Engineer: The target is a nuclear transport factor 2-like protein, with this sequence: MDPDAVSKAFVEHYYSTFDANRPGLANLYQDSSMLTFEGQKIQGSQAITAKLNSLPFQQCQHHISTVDCQPSGTGGMLVFVSGTLQLAGEQHALKFSQMFHLMPTPQQSFYVQNDIFRLNYA

The starting binder is this nanobody: EVQLVESGGGLVQPGGSLTLSCAASGFTISSYGMAWYRQAPGKKRELVAGVSSGGSTNYMDSVKGRFTISRDNAKNSVYLQMNSLRAEDTAVYYCAATVFDIQIPVYWGQGTLVTVSS

Here is the predicted structure of the unmutated complex.
């Protein structure tokens, strides 16, 4: 596995799905997954998807500035993203950071085990 | 250098058959899902068939029963057997290596053209 190639492909997929078809993100999470969104902890694919769909980001566009990736030492990958989030009707984009921990499955694939999202200076 | 190279495309009459092949180099496919996508002129690229690293297969509805995906990890190759071809199967066919089962393509081939025409 090339972690940089996988992380780049994951980040492109995640935010394009978020912006165009947010319910499609459910397939990336499992029951053991946890999201911390602006400090609120949410566990499980269903609850995480419900939280993301409830956000007042109905029309939004993510612009990615940086992507960093490190192996996690357990066969997974840590992915750190920084960028801006443009909401429809807003003049100024919001700065954000997001961390994903992609964990391997027994079938030599991945899922999002941990997800931490912060608006910067919010 | 990572490469996926498709072959086996060509012109075939409706009802005919073709076998597409995809040979990988620069990486080992055993850890990836493998998939075939296709793109007809003016249309979005769409998933045709996929096979996970564990061997589970998935097909778009319009090709079920007609197309069969298979993988040969020892030859670092993946195949698409296409039977009972129809005009609407005309497209450029792309091989992809995927993660998150077959959801996220990471590497792409250059494509091979399949034309189904009388």
């Amino acid at each position: 596995m090339d972690p940089d190639a996988v992380s780049k492909a994951f980040v492109e997929h995640y935010y394009s799905t978020f912006d165009a078809n947010r319910p499609g993100l459910a397939n990336l999470y499992q029951d053991s997954s946890m999201l911390t969104f602006e400090g609120q902890k949410i566990q499980g694919s269903q609850a995480i998807t419900a939280k993301l769909n409830s956000l007042p980001f109905q029309q939004c566009q993510h612009h990615i500035s940086t992507v960093d990736c490190q192996p996690s030492g357990t066969g997974g990958m840590l992915v750190f993203v920084s960028g801006t989030l443009q909401l429809a009707g807003e003049q100024h984009a919001l700065k954000f950071s997001q961390m994903f921990h992609l964990m391997p499955t027994p079938q030599q694939s991945f899922y999002v085990q941990n997800d931490i999202f912060r608006l910067n200076y919010a | 250098e990572v490469q996926l190279v498709e072959s086996g495309g060509g012109l075939v009459q409706p009802g005919g058959s073709l076998t597409l092949s995809c040979a990988a180099s620069g990486f080992t496919i055993s850890s990836y899902g493998m998939a075939w996508y296709r793109q007809a002129p003016g249309k979005k690229r769409e998933l045709v068939a996929g096979v996970s690293s564990g061997g589970s297969t998935n097909y778009m509805d319009s090709v079920k029963g007609r197309f069969t995906i298979s993988r040969d990890n020892a030859k670092n190759s993946v195949y698409l057997q296409m039977n009972s071809l129809r005009a609407e199967d005309t497209a450029v066919y792309y091989c992809a290596a995927t993660v998150f089962d077959i959801q996220i393509p990471v590497y792409w081939g250059q494509g091979t053209l399949v034309t189904v025409s009388s």

How does it sit on the target?

Analyst: The structures and binding effects are all model predictions, so experiments might show something different. Numbering runs sequentially along each chain, without an antibody scheme.

Most contacts come from the binder's CDR3 loop. Its Phe100 nestles among target Phe10, Leu28, Leu102, Phe110, Tyr111 and Val112, and the backbones of binder Phe100 and Asp101 hydrogen-bond to Ser109 on a target strand. Binder Val99, Ile104, Val106 and Tyr107 line the target's N-terminal helix, while Gln103 meets target Asn27. From the other loops, Tyr32 rests on target Met1, and Ser53 hydrogen-bonds to the backbone of target Gln107.

Engineer: Binder Gln103 lies against target Asn27 and hydrogen-bonds to its backbone. What does Q103P do?

Analyst: Predicted affinity falls, so the starting design remains the current lead. The variant has no reliable pose. Proline cannot donate a hydrogen bond and restricts the backbone, which may not suit this loop.

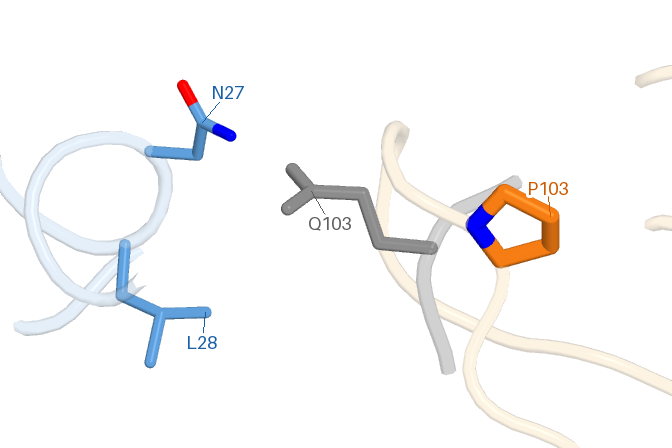
Q103P is shown near target Asn27 and Leu28, with the old side chain gray, the new one orange and target residues blue. Only one of the repeated predictions is pictured each time, with dashes for its possible hydrogen bonds; the discussion ignores those that don't recur across predictions.

Engineer: Binder Ile104 sits against target Ala9, Phe10 and His13. How does I104L fare?

Analyst: It brings a large predicted loss, and its contacts are uncertain. Leucine is the same size but branches farther from the backbone, so shape probably matters against this helix.

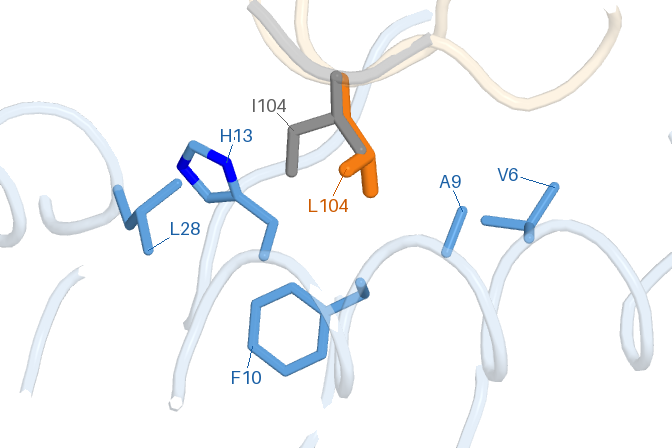
I104L is overlaid on the earlier design's pose, near target Ala9, Phe10 and His13.

Engineer: What about T98L, at a CDR3 threonine with no stable target contact?

Analyst: Predicted affinity falls sharply, and no dependable pose emerges. The contacts don't explain this, though threonine may help support the base of the loop.

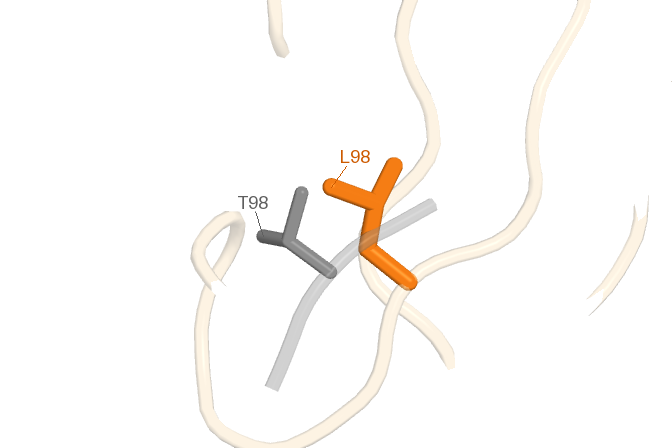
T98L is shown with no target residue close enough to draw.

Engineer: Suppose Y32A and Q103Y come together. Binder Tyr32, in CDR1, touches target Met1, and Gln103 bonds to target Asn27.

Analyst: Predicted affinity rises, and this variant becomes the current lead. Ala32 only grazes Met1, and Tyr103 holds no steady contact. However, binder Val106 gains target Met1 and Val6, and binder Tyr107 also reaches Met1. Removing the ring at 32 may let the target's N-terminus settle against CDR3, but this pair alone cannot assign the credit.

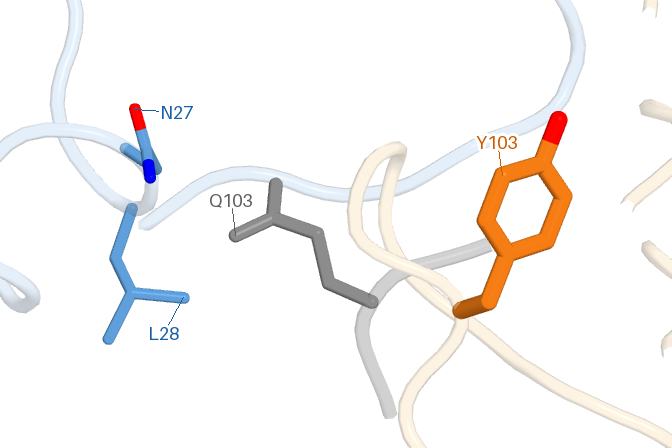
Q103Y is shown beside target Asn27 and Leu28.

Engineer: In that background, binder Ile104 contacts target Ala9 and His13. What does I104L do here?

Analyst: Again there is a large predicted loss, with no trustworthy pose. Seeing it in both backgrounds strengthens the inference that hydrophobicity alone is insufficient at 104.

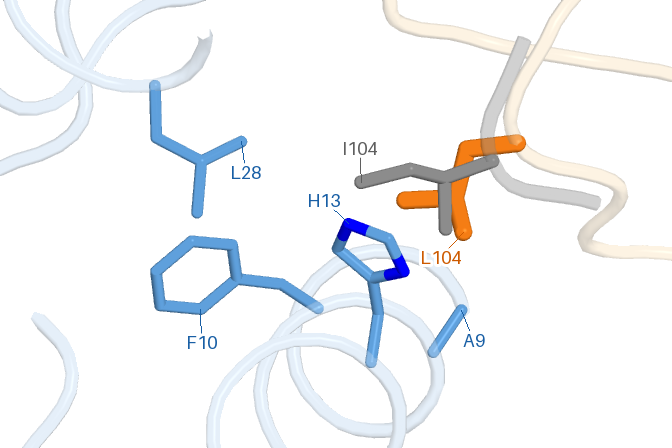
I104L is shown with target Ala9, Phe10, His13 and Leu28.

Engineer: Binder Phe100 now touches target Phe10, Leu28, Leu102, Phe110 and Tyr111, and its backbone bonds to Ser109. What happens with F100N?

Analyst: The result is a predicted gain, so F100N joins Y32A and Q103Y in the current lead. Asn100 gives up those contacts and hydrogen-bonds to the backbone of target Gln107, while binder Ser53 loses its bond there. Binder Val99 moves from target Met1 and Val6 to Ser109. The loop seems to find another seating, in which a small amide suits the exposed backbone, though the contacts don't show why that outweighs the lost packing.

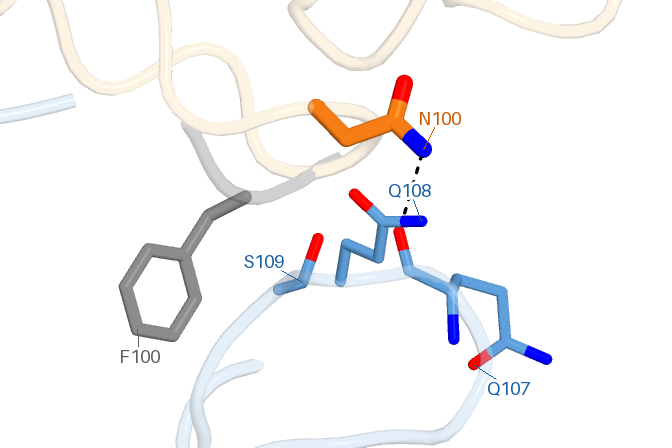
F100N is shown near target Gln107, Gln108 and Ser109, with the old binder laid onto the new pose.

Engineer: How about I104V, with binder Ile104 now against target Ala9, Phe10 and His13?

Analyst: Predicted affinity falls steeply. Val104 keeps Ala9 and His13 but loses Phe10. Valine branches like isoleucine but is a carbon shorter, so it probably lacks the reach.

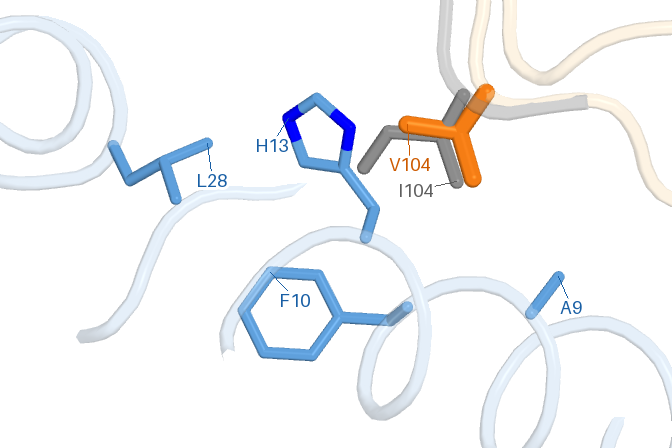
I104V is shown with target Ala9, Phe10, His13 and Leu28.

Engineer: Binder Tyr107 rests on target Met1 and hydrogen-bonds to the backbone of Asp2. What comes of Y107H?

Analyst: A large predicted loss follows, without a clear pose. The smaller, more polar histidine may be unable to cover the methionine and reach that backbone at once.

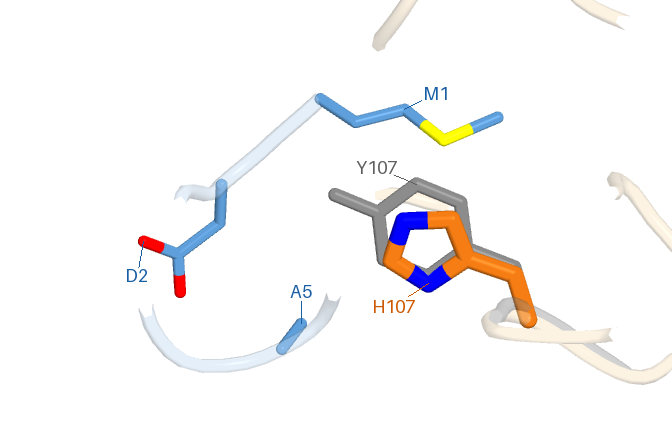
Y107H is overlaid on the earlier design's pose, beside target Met1, Asp2 and Ala5.

Engineer: And N100Y with I102F? Binder Asn100 bonds to the backbone of target Gln107, while binder Ile102 just brushes target Asn27, Leu28, Ser109 and Phe110.

Analyst: Predicted affinity falls a long way, and the binder cannot be placed reliably. Two added rings could crowd the loop, but their effects cannot be separated.

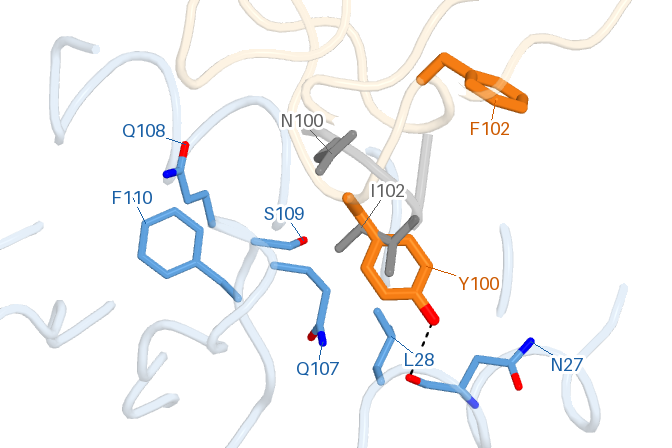
N100Y and I102F are shown among target Asn27, Leu28 and Gln107 through Phe110.

Engineer: What if N100H alone replaces that asparagine bonded to target Gln107?

Analyst: That gives a large predicted loss, with contacts unresolved. Size alone is an unlikely cause, since phenylalanine can fit here. Histidine may match neither asparagine's bonding geometry nor phenylalanine's nonpolar packing.

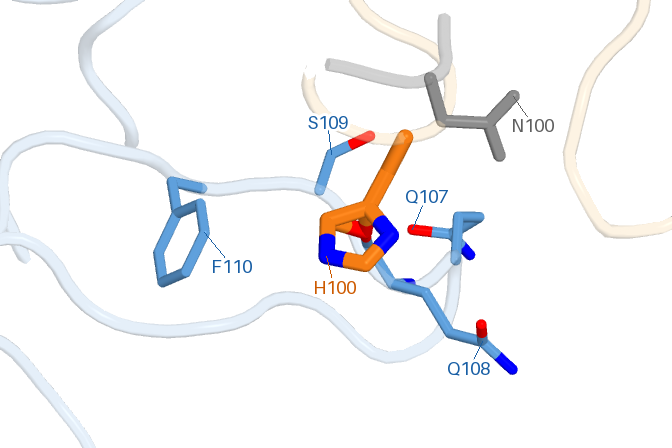
N100H is shown beside target Gln107, Gln108, Ser109 and Phe110.

Engineer: Binder Tyr103 has no lasting target contact. What does Y103Q, restoring the starting residue, do?

Analyst: Predicted affinity rises, and the current lead now carries just Y32A and F100N. Gln103 has no stable contact either, but the backbone of binder Asn100 gains a hydrogen bond to target Ser109. The benefit is probably indirect, through loop shape. It also points toward Y32A as the useful half of the earlier pair.

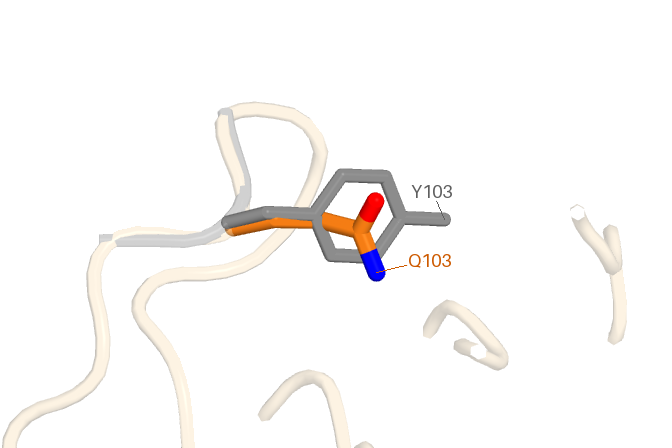
Y103Q is shown with no target residue near enough to draw.

Engineer: Consider S31H with V106W. Binder Ser31, in CDR1, skims target Gln108, and binder Val106 fits against target Met1, Ala5, Val6 and Ala9.

Analyst: The pair produces a large predicted loss and no dependable pose. Tryptophan may be too bulky for valine's place against the helix, although S31H could also contribute.

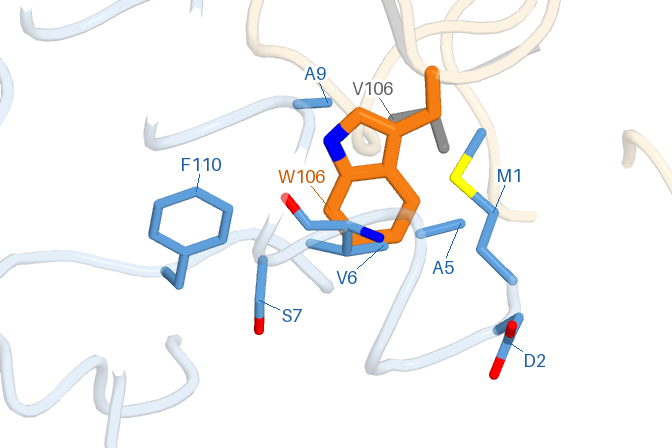
V106W is overlaid on the earlier design's pose, near target Met1, Ala5, Val6 and Ala9.

Engineer: Binder Pro105 makes only glancing contact with target Ala9. How does P105R turn out?

Analyst: Predicted affinity falls sharply, leaving the pose uncertain. Proline may hold its neighbours Ile104 and Val106 in position, or the long, charged arginine may fit poorly beside the helix.

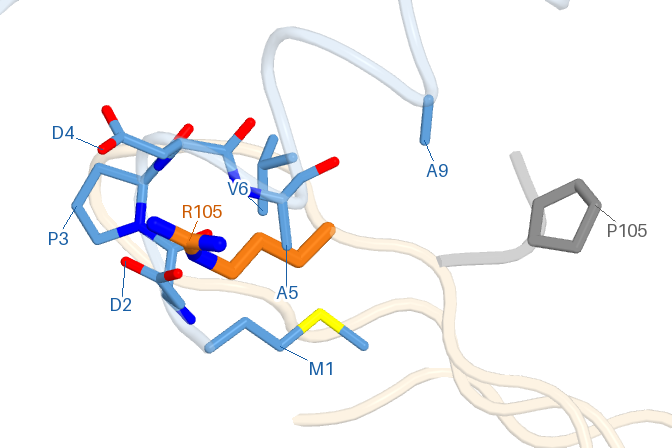
P105R is overlaid on the earlier design's pose, near target Met1 through Val6 and Ala9.

Engineer: Binder Val99 lies against target Ser109 and Phe110. What about V99L?

Analyst: The predicted loss is large. Leu99 keeps Phe110 but trades Ser109 for target Val6. Binder Asn100 loses its backbone bond to Ser109, and binder Ile102 loses its packing against Phe110. The longer side chain appears to push the loop off the strand.

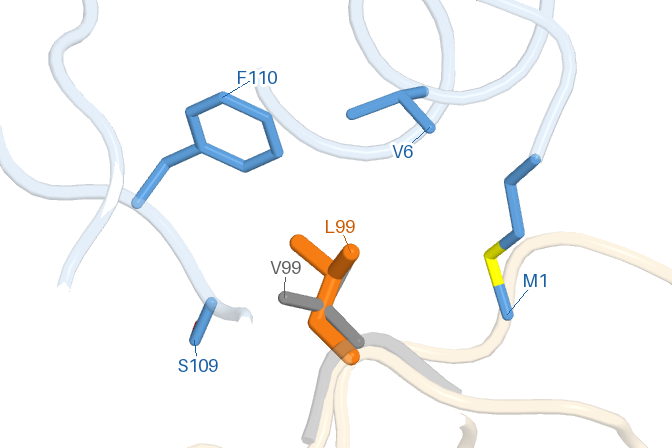
V99L is shown with target Met1, Val6, Ser109 and Phe110.

Engineer: Binder Asn100 bonds to both target Gln107 and Ser109 in the current lead. What does N100F do?

Analyst: Predicted affinity is essentially unchanged, so Asn100 stays. Phe100 keeps the Ser109 bond and returns to target Phe10, Leu28, Leu102, Phe110, Tyr111 and Val112. Binder Ser53 regains target Gln107, and binder Val99 shifts from Ser109 to target Met1 and Val6. Meanwhile, binder Ile102 loses target Phe110, and binder Val106 loses target Ala9.

The two seatings seem to balance, so asparagine's earlier advantage may depend on having Tyr103. This variant also differs from the start only by Y32A, which isolates that substitution as the likely main source of the predicted gain.

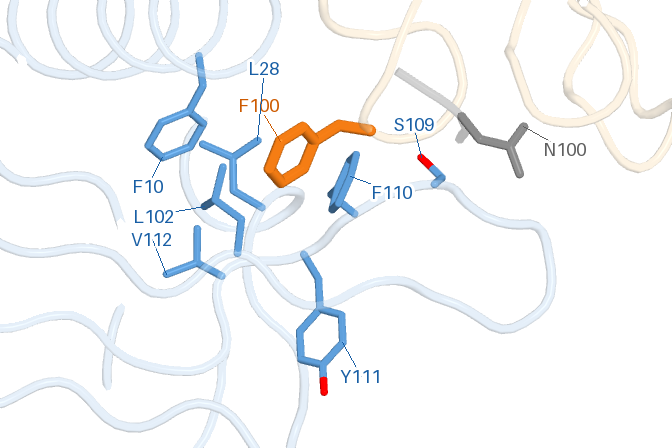
N100F is shown among target Phe10, Leu28, Leu102 and Ser109 through Val112, with the old binder laid onto the new pose.

Engineer: With Gln103 restored, binder Tyr107 still covers target Met1 and bonds to the Asp2 backbone. How does Y107H fare here?

Analyst: Predicted affinity again falls steeply, with no reliable pose. Tyrosine's ring and reach seem to matter with either residue at 103.

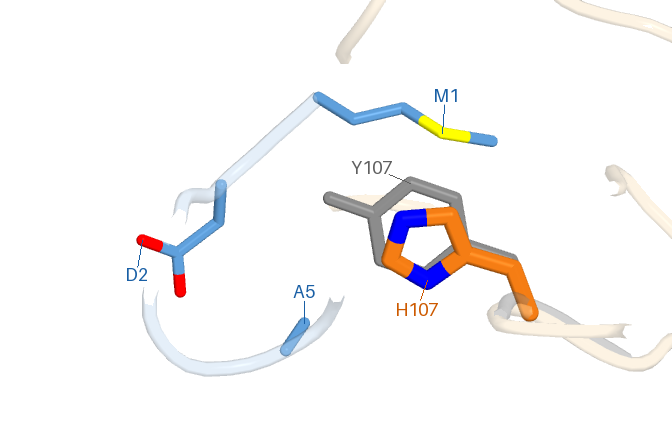
Y107H is laid onto the earlier design's pose, near target Met1, Asp2 and Ala5.

Engineer: And I104Y, where the binder's isoleucine meets target Ala9, Phe10 and His13?

Analyst: It shows a large predicted loss, and its placement is unclear. Tyrosine is probably too big, which fits the strict shape preference suggested by leucine and valine.

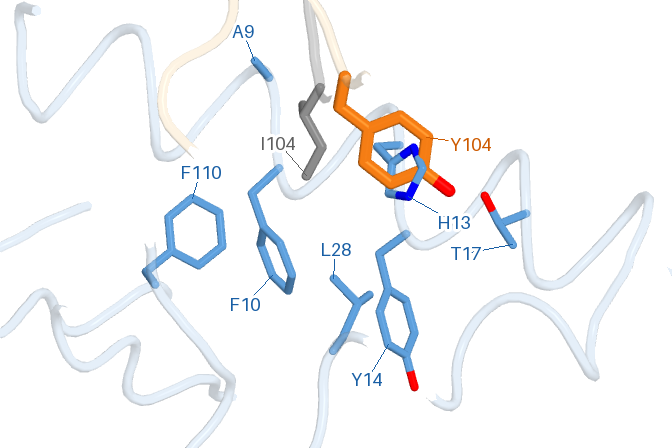
I104Y is overlaid on the earlier design's pose, near target Ala9, Phe10, His13, Tyr14 and Leu28.

Engineer: Which design comes out best overall?

Analyst: The one carrying Y32A and F100N, with a large predicted gain over the start and a moderately confident modelled interface. Its sequence is: EVQLVESGGGLVQPGGSLTLSCAASGFTISSAGMAWYRQAPGKKRELVAGVSSGGSTNYMDSVKGRFTISRDNAKNSVYLQMNSLRAEDTAVYYCAATVNDIQIPVYWGQGTLVTVSS

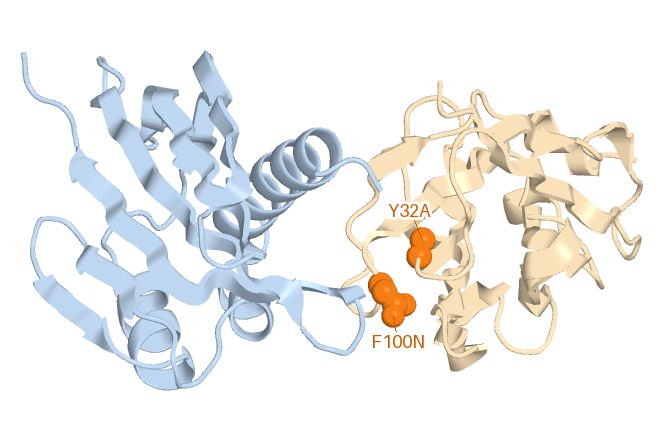
The whole final complex is shown with the target pale blue, the binder pale orange and the side chains changed by Y32A and F100N as orange spheres.

Engineer: So what does this target want from a binder?

Analyst: The predictions favor a CDR3 that fits closely along both the N-terminal helix and the nearby strand. On the helix side, they favor isoleucine at binder 104 against target Ala9, Phe10 and His13, and a compact valine at 106 against target Met1, Ala5, Val6 and Ala9. Tyrosine at binder 107 covers Met1 and bonds to the backbone of target Asp2.

On the strand side, binder Val99 and Ile102 supply aliphatic packing against target Phe110, while the backbone at binder 100 bonds to target Ser109. That position can take either asparagine, bonding to the backbone of target Gln107, or phenylalanine, filling the hydrophobic patch. Around this core, the predictions favor a small alanine at binder 32, glutamine at 103, and keeping Thr98 and Pro105 despite their scant contact.

They disfavor reshaping binder Ile104, lengthening Val99, and placing histidine at 100 or 107 or proline at 103. Large rings at binder 102 and 106 also look risky, though that evidence comes only from paired substitutions.